The starting design was a 65-residue minibinder that laid its β-sheet against a bacterial protein containing a secretion system C-terminal sorting domain. All the structures here came from models, and every effect on binding was predicted from them rather than measured.

Target: MPDQFSLHPVWPNPFNASATVTVDLPEASDLSVTVFGLDGREVAVLTQGYRPAGSHNLHFNGEGLATGVYFVQATTGDNQTIVRKVTLLK

Starting binder: GEEITIEFKSPEEREKMRKIIKKYAKENGGKIKETKNDILRVVFRRGDTTIVIFITKKKIYIFII

Backbone model:
Amino acid sequence: MPDQFSLHPVWPNPFNASATVTVDLPEASDLSVTVFGLDGREVAVLTQGYRPAGSHNLHFNGEGLATGVYFVQATTGDNQTIVRKVTLLK
Amino acid sequence: GEEITIEFKSPEEREKMRKIIKKYAKENGGKIKETKNDILRVVFRRGDTTIVIFITKKKIYIFII
């Protein structure tokens, strides 16, 4: 069991087609994981809703997205937030 | 690119910083997105550099690209 809320570095980075986003939850919580582009637009929602404690592997599909920098934002039900940068390179 | 993360010392410091960054971005053509969950995202250019800022409840994330 993880002992703290964490958002792992996105892997691979850079990624070509898809990447893995891993969130550790020390206790069950609502979890929202959203991806934004440089223009501030939301380009993906990887998860939204209640999740049990543990490590959660989420899939970020980069098909249809342009080469560039993206930001993964993870927010828990008690409004803890972590942000990671990832680069899509086609 | 550089990445900087700073924890706020207090809610008062967070609010002061949020207002300053929001004002600066408005005056300099930055793009601002606020949510009702207290997350402020700001994107602006400075010369050849793009600066992306996330202001969360407890931390400010600064990405220099």
């Amino acid at each position: 069991m993880p002992d703290q809320f964490s958002l792992h570095p996105v892997w691979p980075n850079p990624f070509n087609a898809s990447a893995t986003v891993t969130v550790d939850l020390p206790e069950a919580s609502d979890l929202s994981v959203t991806v934004f582009g440089l223009d501030g637009r939301e380009v993906a929602v990887l998860t939204q809703g209640y999740r049990p404690a543990g490590s959660h592997n989420l899939h970020f599909n980069g098909e249809g997205l342009a080469t560039g920098v993206y930001f993964v934002q993870a927010t828990t039900g008690d409004n803890q937030t972590i942000v990671r940068k990832v680069t899509l390179l086609k | 690119g550089e990445e900087i993360t700073i924890e706020f010392k207090s809610p008062e410091e967070r609010e002061k910083m949020r207002k300053i960054i929001k004002k600066y971005a408005k005056e300099n053509g930055g793009k601002i997105k606020e949510t009702k969950n207290d997350i402020l995202r700001v994107v602006f250019r400075r010369g050849d550099t793009t600066i992306v800022i996330f202001i969360t409840k407890k931390k400010i994330y600064i990405f220099i690209i």

The binder's fourth and fifth strands brought V52, F54, F63 and I65 against a greasy patch formed by the target's V69, F71 and V83. Around it, the binder's E3 made a salt bridge with target K85, while its R41 and Y61 hydrogen-bonded to the target backbone at G40 and T81, respectively.

The first trial was K33D, on the binder's second strand, where the lysine had no steady contact with the target. The variant's predicted association was on par with that of the starting design, which stayed. The aspartate only grazed target G40. Binder K31 gained a backbone hydrogen bond to target D39 while binder R41 lost its bond to G40, perhaps an even trade.

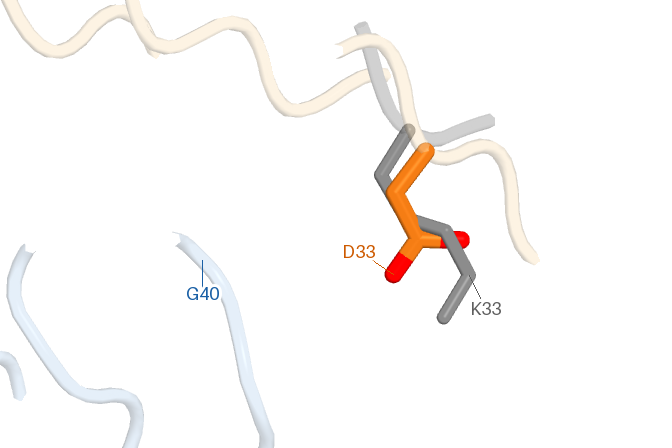
K33D near target G40, with the old side chain in gray, the new one in orange and the target in blue. The close-ups each come from a single predicted structure, whose polar contacts are dashed; the text follows the consensus of the predictions, so the two can differ.

Trial 2, K57N, changed a loop lysine that brushed target N79. With K57N in place, predicted binding was about the same, and the swap was not kept. The asparagine brushed N79 just as lightly, so the charge probably mattered little here.

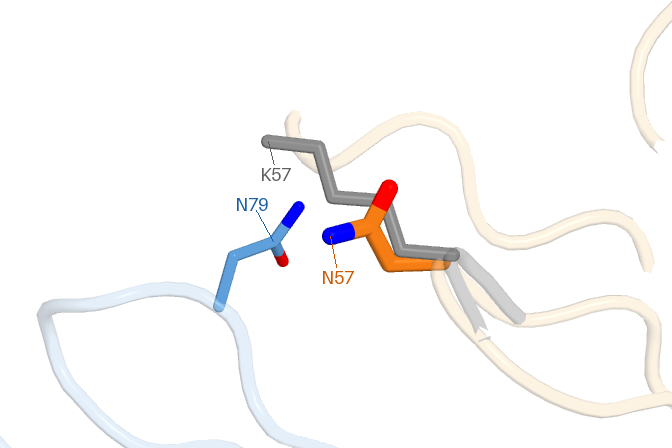
K57N beside target N79.

Trial 3 was F54L, on the fourth strand, where the phenylalanine rested against target F71 and V83. The swap seemed to diminish predicted affinity and was dropped. Leucine kept V83 and reached target F36 but lost F71, and binder E3 lost its salt bridge. A smaller, branched side chain likely could not replace the contact between aromatic rings.

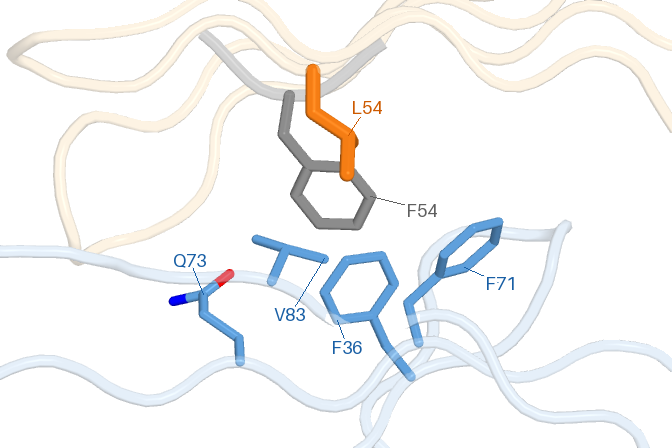
F54L among target F36, F71, Q73 and V83.

Trial 4, V52L, replaced a valine on the same strand that touched target F71. The modelled association was disfavored relative to the best design so far, so valine stayed. Leucine held on to F71 and added target L38, which leaves the loss unexplained by contacts. Valine's compact shape and preference for strands may simply have suited the spot.

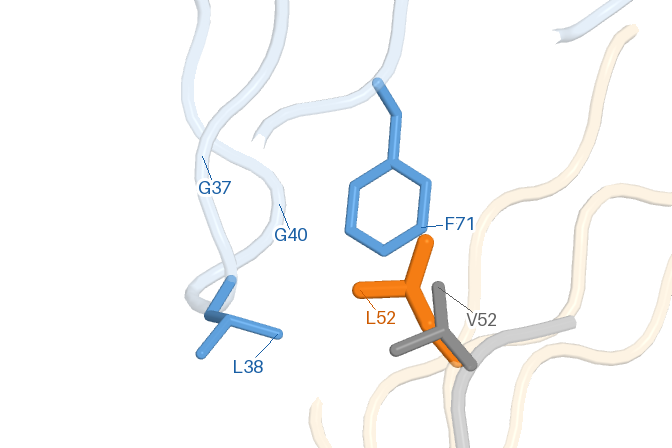
V52L near target L38 and F71.

Trial 5 combined K31N/I39S/F54Y/F63L. Binder K31 had skimmed target D39, I39 had leaned on T81, and both phenylalanines had met F71 and V83, with F63 also reaching K85. Predicted binding was far weaker, and the set was discarded. No reliable pose emerged, so there were no new contacts to read. Altering both central rings together was a plausible cause.

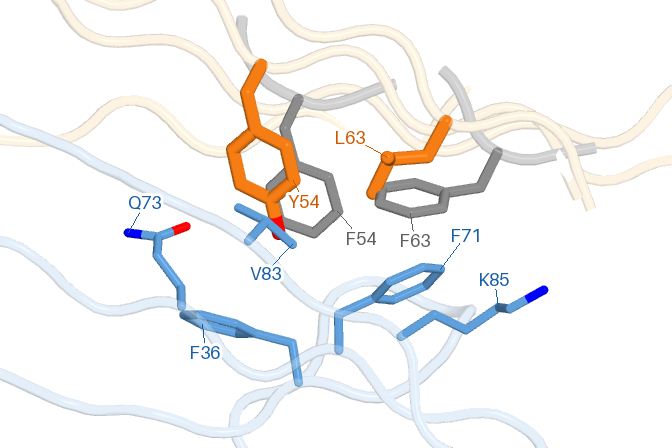
F54Y and F63L with target F71, V83 and K85.

Trial 6 was N37I/R41M/K57R/F63K. Binder N37 and K57 had lightly touched target N79, R41 had lain against F36 while bonding to G40, and F63 had sat on the greasy patch. The set seemed to cut predicted affinity sharply and was rejected. Its placement was uncertain, but methionine lacks arginine's hydrogen-bonding group, and burying a lysine among nonpolar residues is usually costly.

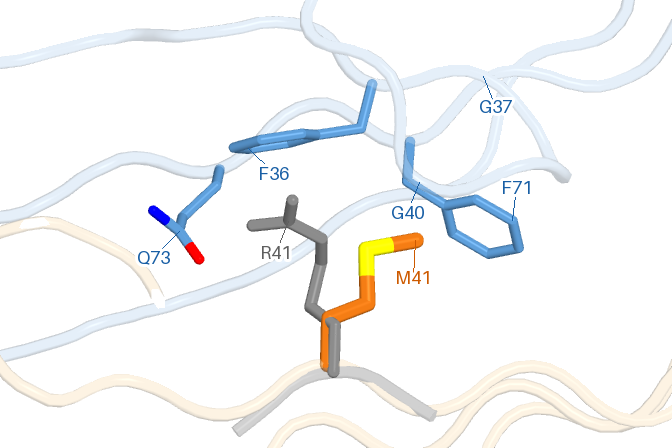
R41M near target F36, G37 and G40.

Trial 7, E3N/N37D/R41K/F54Y, changed the binder's partners for target K85, N79, F36 and G40, and F71 and V83, respectively. The computed association was heavily disfavored, and the starting design remained. No dependable binding mode was found. Removing the charge that paired with K85 may have contributed, though no swap could be singled out.

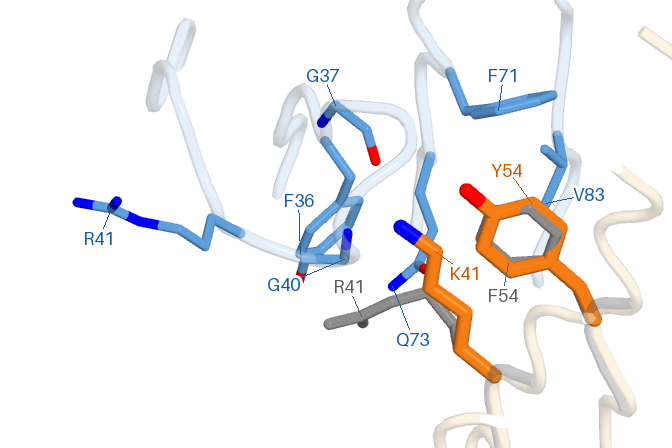
F54Y and R41K, laid onto the earlier design's pose, with target F36, G40, F71 and V83.

Trial 8 was F54A/Y61E/F63L/I65R. The old residues had together covered target V69, F71, I82, V83 and K85, and Y61 had bonded to the T81 backbone. With these swaps, predicted binding was far weaker, and none was kept. The model could not place the binder convincingly, probably because aromatic surface had been stripped away and charges introduced against a hydrophobic face.

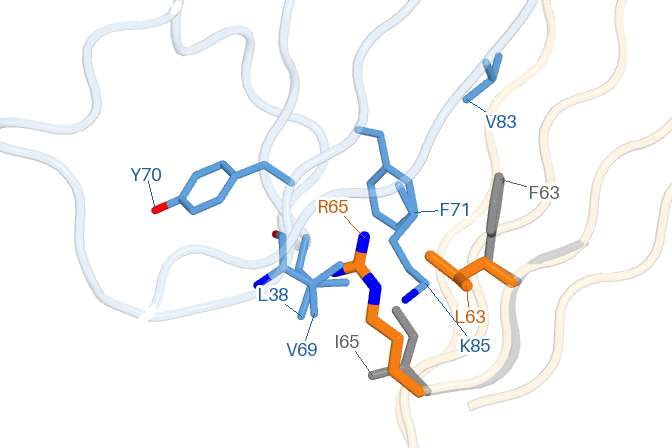
I65R and F63L, laid onto the earlier design's pose, with target L38, V69, F71, V83 and K85.

Trial 9, I65V, trimmed the binder's C-terminal residue, which had touched target V69, F71 and K85. It seemed to leave predicted affinity intact and was not adopted. Valine settled against target L38 and V69, apparently exchanging one nonpolar contact for another of similar worth.

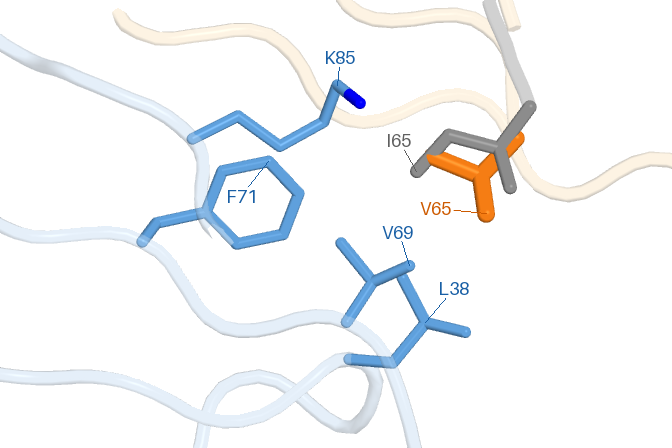
I65V among target L38, V69, F71 and K85.

Trial 10 paired G1D/T35Q, at the binder's N-terminus and on its second strand, where neither residue had a lasting target contact. The predicted association was favored over the starting design's, making this the best design so far. D1 formed a salt bridge with target K85, and Q35 just reached target F36 and Q73. The extra charge pair was an appealing explanation, but the swaps were not tested separately.

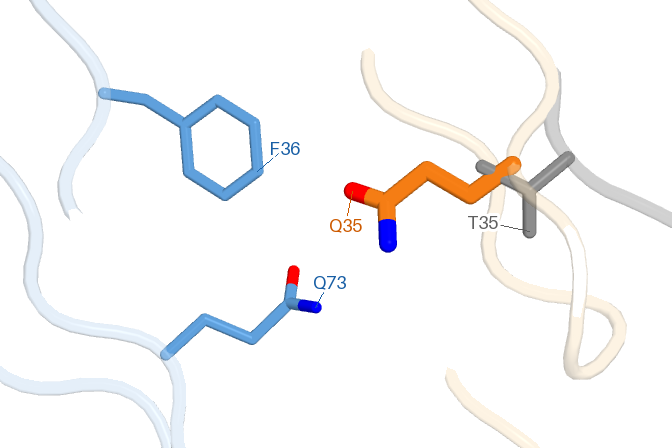
T35Q beside target F36 and Q73.

Trial 11 was I39V, on the third strand, where isoleucine now lay against target Q73 and T81. With I39V in place, predicted binding was stronger, and the swap was carried forward. Valine kept only T81. Binder N37 left target N79 and hydrogen-bonded to T75, while binder R41 slipped off F36. The shorter side chain may have let the neighboring loop settle into that new bond.

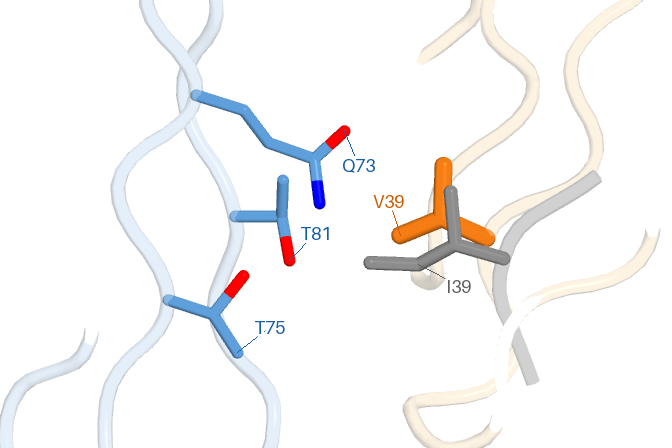
I39V with target Q73, T75 and T81.

Trial 12, D1Q/R41Q, replaced the aspartate paired with target K85 and the arginine resting on target G40. The pair seemed to diminish predicted affinity greatly and was dropped. Q1 hardly reached K85, and binder E3 no longer nestled against it. Q41 bonded to the target backbone at G37 and L38, and binder Q35 met F36, but these gains apparently could not make up for the lost charged side chains.

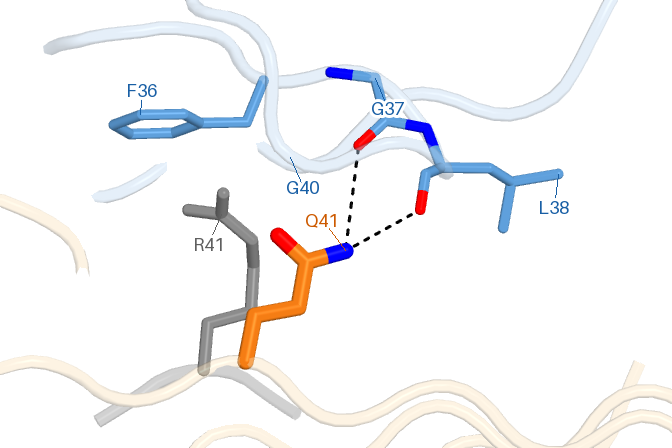
R41Q near target F36, G37, L38 and G40.

Trial 13 was K33D/I55V/K59T/I65V. Of the old residues, only I65 had steadily touched the target, at V69 and K85. The modelled association was favored over the best design so far, and all four swaps were kept. V65 lay against target L38 and V69, D33 grazed F36, and V55 and T59 stayed clear. Binder K31 gained a backbone bond to target D39, and binder R41 returned to F36. K33D and I65V had each been neutral earlier, so the gain could have come from the other swaps, the combination or the changed background.

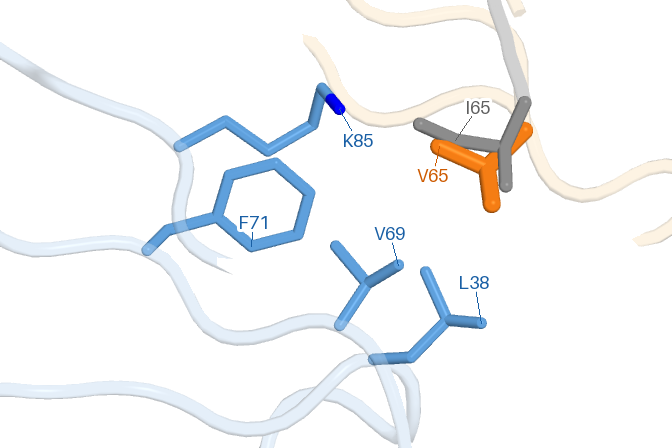
I65V with target L38, V69, F71 and K85.

Trial 14 combined D1Y/R41N/T50I/V52R. The old residues had engaged target K85, F36 and G40, L38, and F71, respectively. With these swaps, predicted binding was far weaker, and they were discarded. I50 kept L38, R52 lay across L38 and F71 while bonding to the G37 backbone, and binder V43 met D39. However, N41 only skimmed F36, Y1 drifted free, and binder E3 and K31 lost their links to K85 and D39. Losing so many polar anchors probably outweighed the additions.

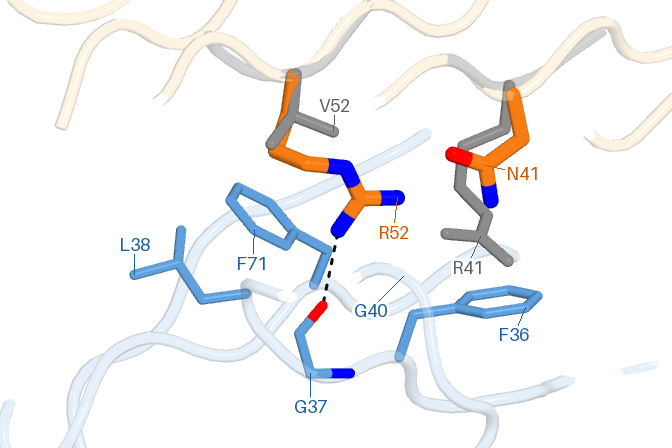
V52R and R41N with target F36, G37, L38, G40 and F71.

Trial 15, F44V, changed a third-strand residue with no steady target contact. It seemed to enhance predicted affinity and joined the best design so far. Valine made no contact either, so the interface offered no explanation. An indirect effect on the binder's own fold was possible.

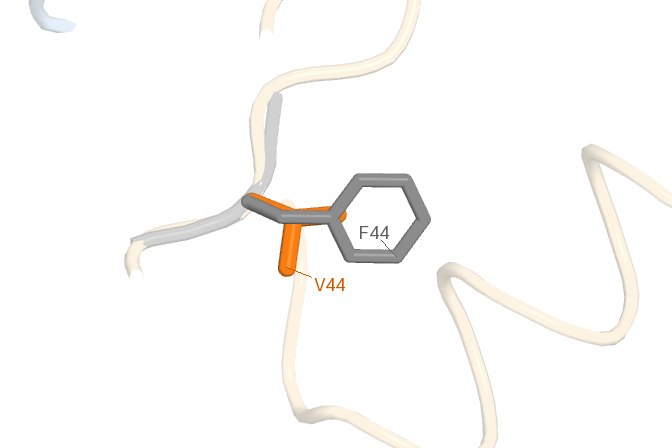
F44V, with no target residue close enough to draw.

Trial 16 was R14A/I60L, in the binder's helix and fifth strand, both out of contact with the target. The predicted association was on par with the best design so far, which stayed. Neither new residue reached the target. Binder V39 picked up target Q73 and binder K57 bonded to the D78 backbone, with no evident benefit.

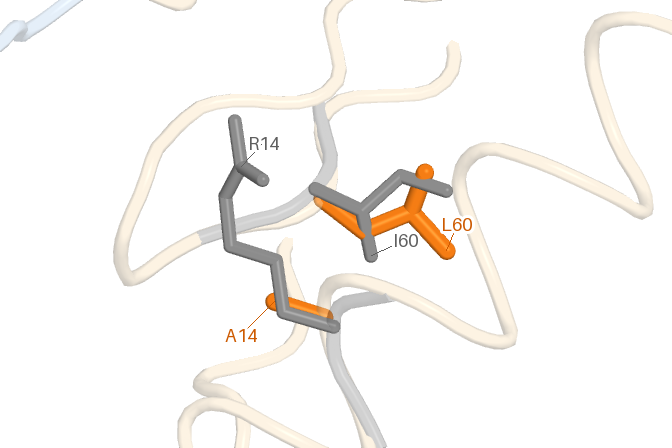
R14A and I60L, with no target residue close enough to draw.

Trial 17 paired Q35Y/K58Q. Binder Q35 by then hydrogen-bonded to target Q73, while the loop residue K58 had no steady partner. With both swaps in place, predicted binding was far weaker, and neither was kept. Y35 leaned on target F36 and Q58 on target Q80. Trading the Q73 bond for a bulky ring may have been the cost, though K58Q could have shared the blame.

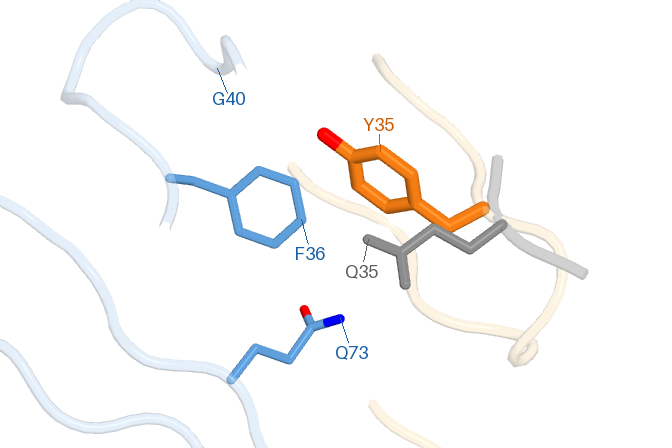
Q35Y near target F36, G40 and Q73.

Trial 18, N37R, replaced the loop asparagine that sat against target T75 and hydrogen-bonded to it. The swap seemed to diminish predicted affinity and was dropped. Arginine found no steady partner, and binder R41 lost its close fit against target G40. The short amide was probably better sized to reach T75.

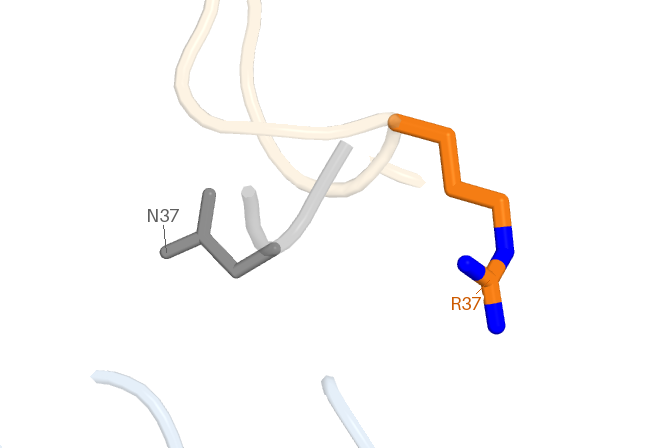
N37R, with the old binder laid onto the new pose and no target residue close enough to draw.

The best design overall was the one from trial 15, carrying G1D/K33D/T35Q/I39V/F44V/I55V/K59T/I65V. It was predicted to bind far better than the starting design, with a confidently modelled interface.

Final binder: DEEITIEFKSPEEREKMRKIIKKYAKENGGKIDEQKNDVLRVVVRRGDTTIVIFVTKKTIYIFIV

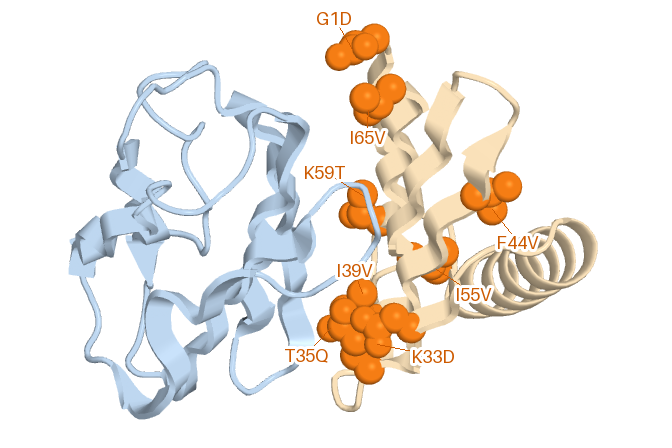
The final complex, with the target in pale blue, the binder in pale orange and the side chains that differ from the start as orange spheres.

For this target, the predictions favored an aromatic center with compact hydrophobic neighbors. Binder F54 and F63 covered target F71 and V83, with Y61 alongside on I82 and V83. Valine beat leucine at binder position 52 and isoleucine at 39, and either valine or isoleucine served at 65.

At the rim, the predictions favored acidic residues at binder positions 1 and 3 facing target K85, arginine at 41 against F36 and G40, and amides at 35 and 37 bonding to Q73 and T75. Of these, only position 37 was tested alone. The changes to avoid were shrinking F54, enlarging V52 or N37 and, on the evidence of combined swaps, putting charges on the hydrophobic center or giving up R41 and the salt bridges to target K85.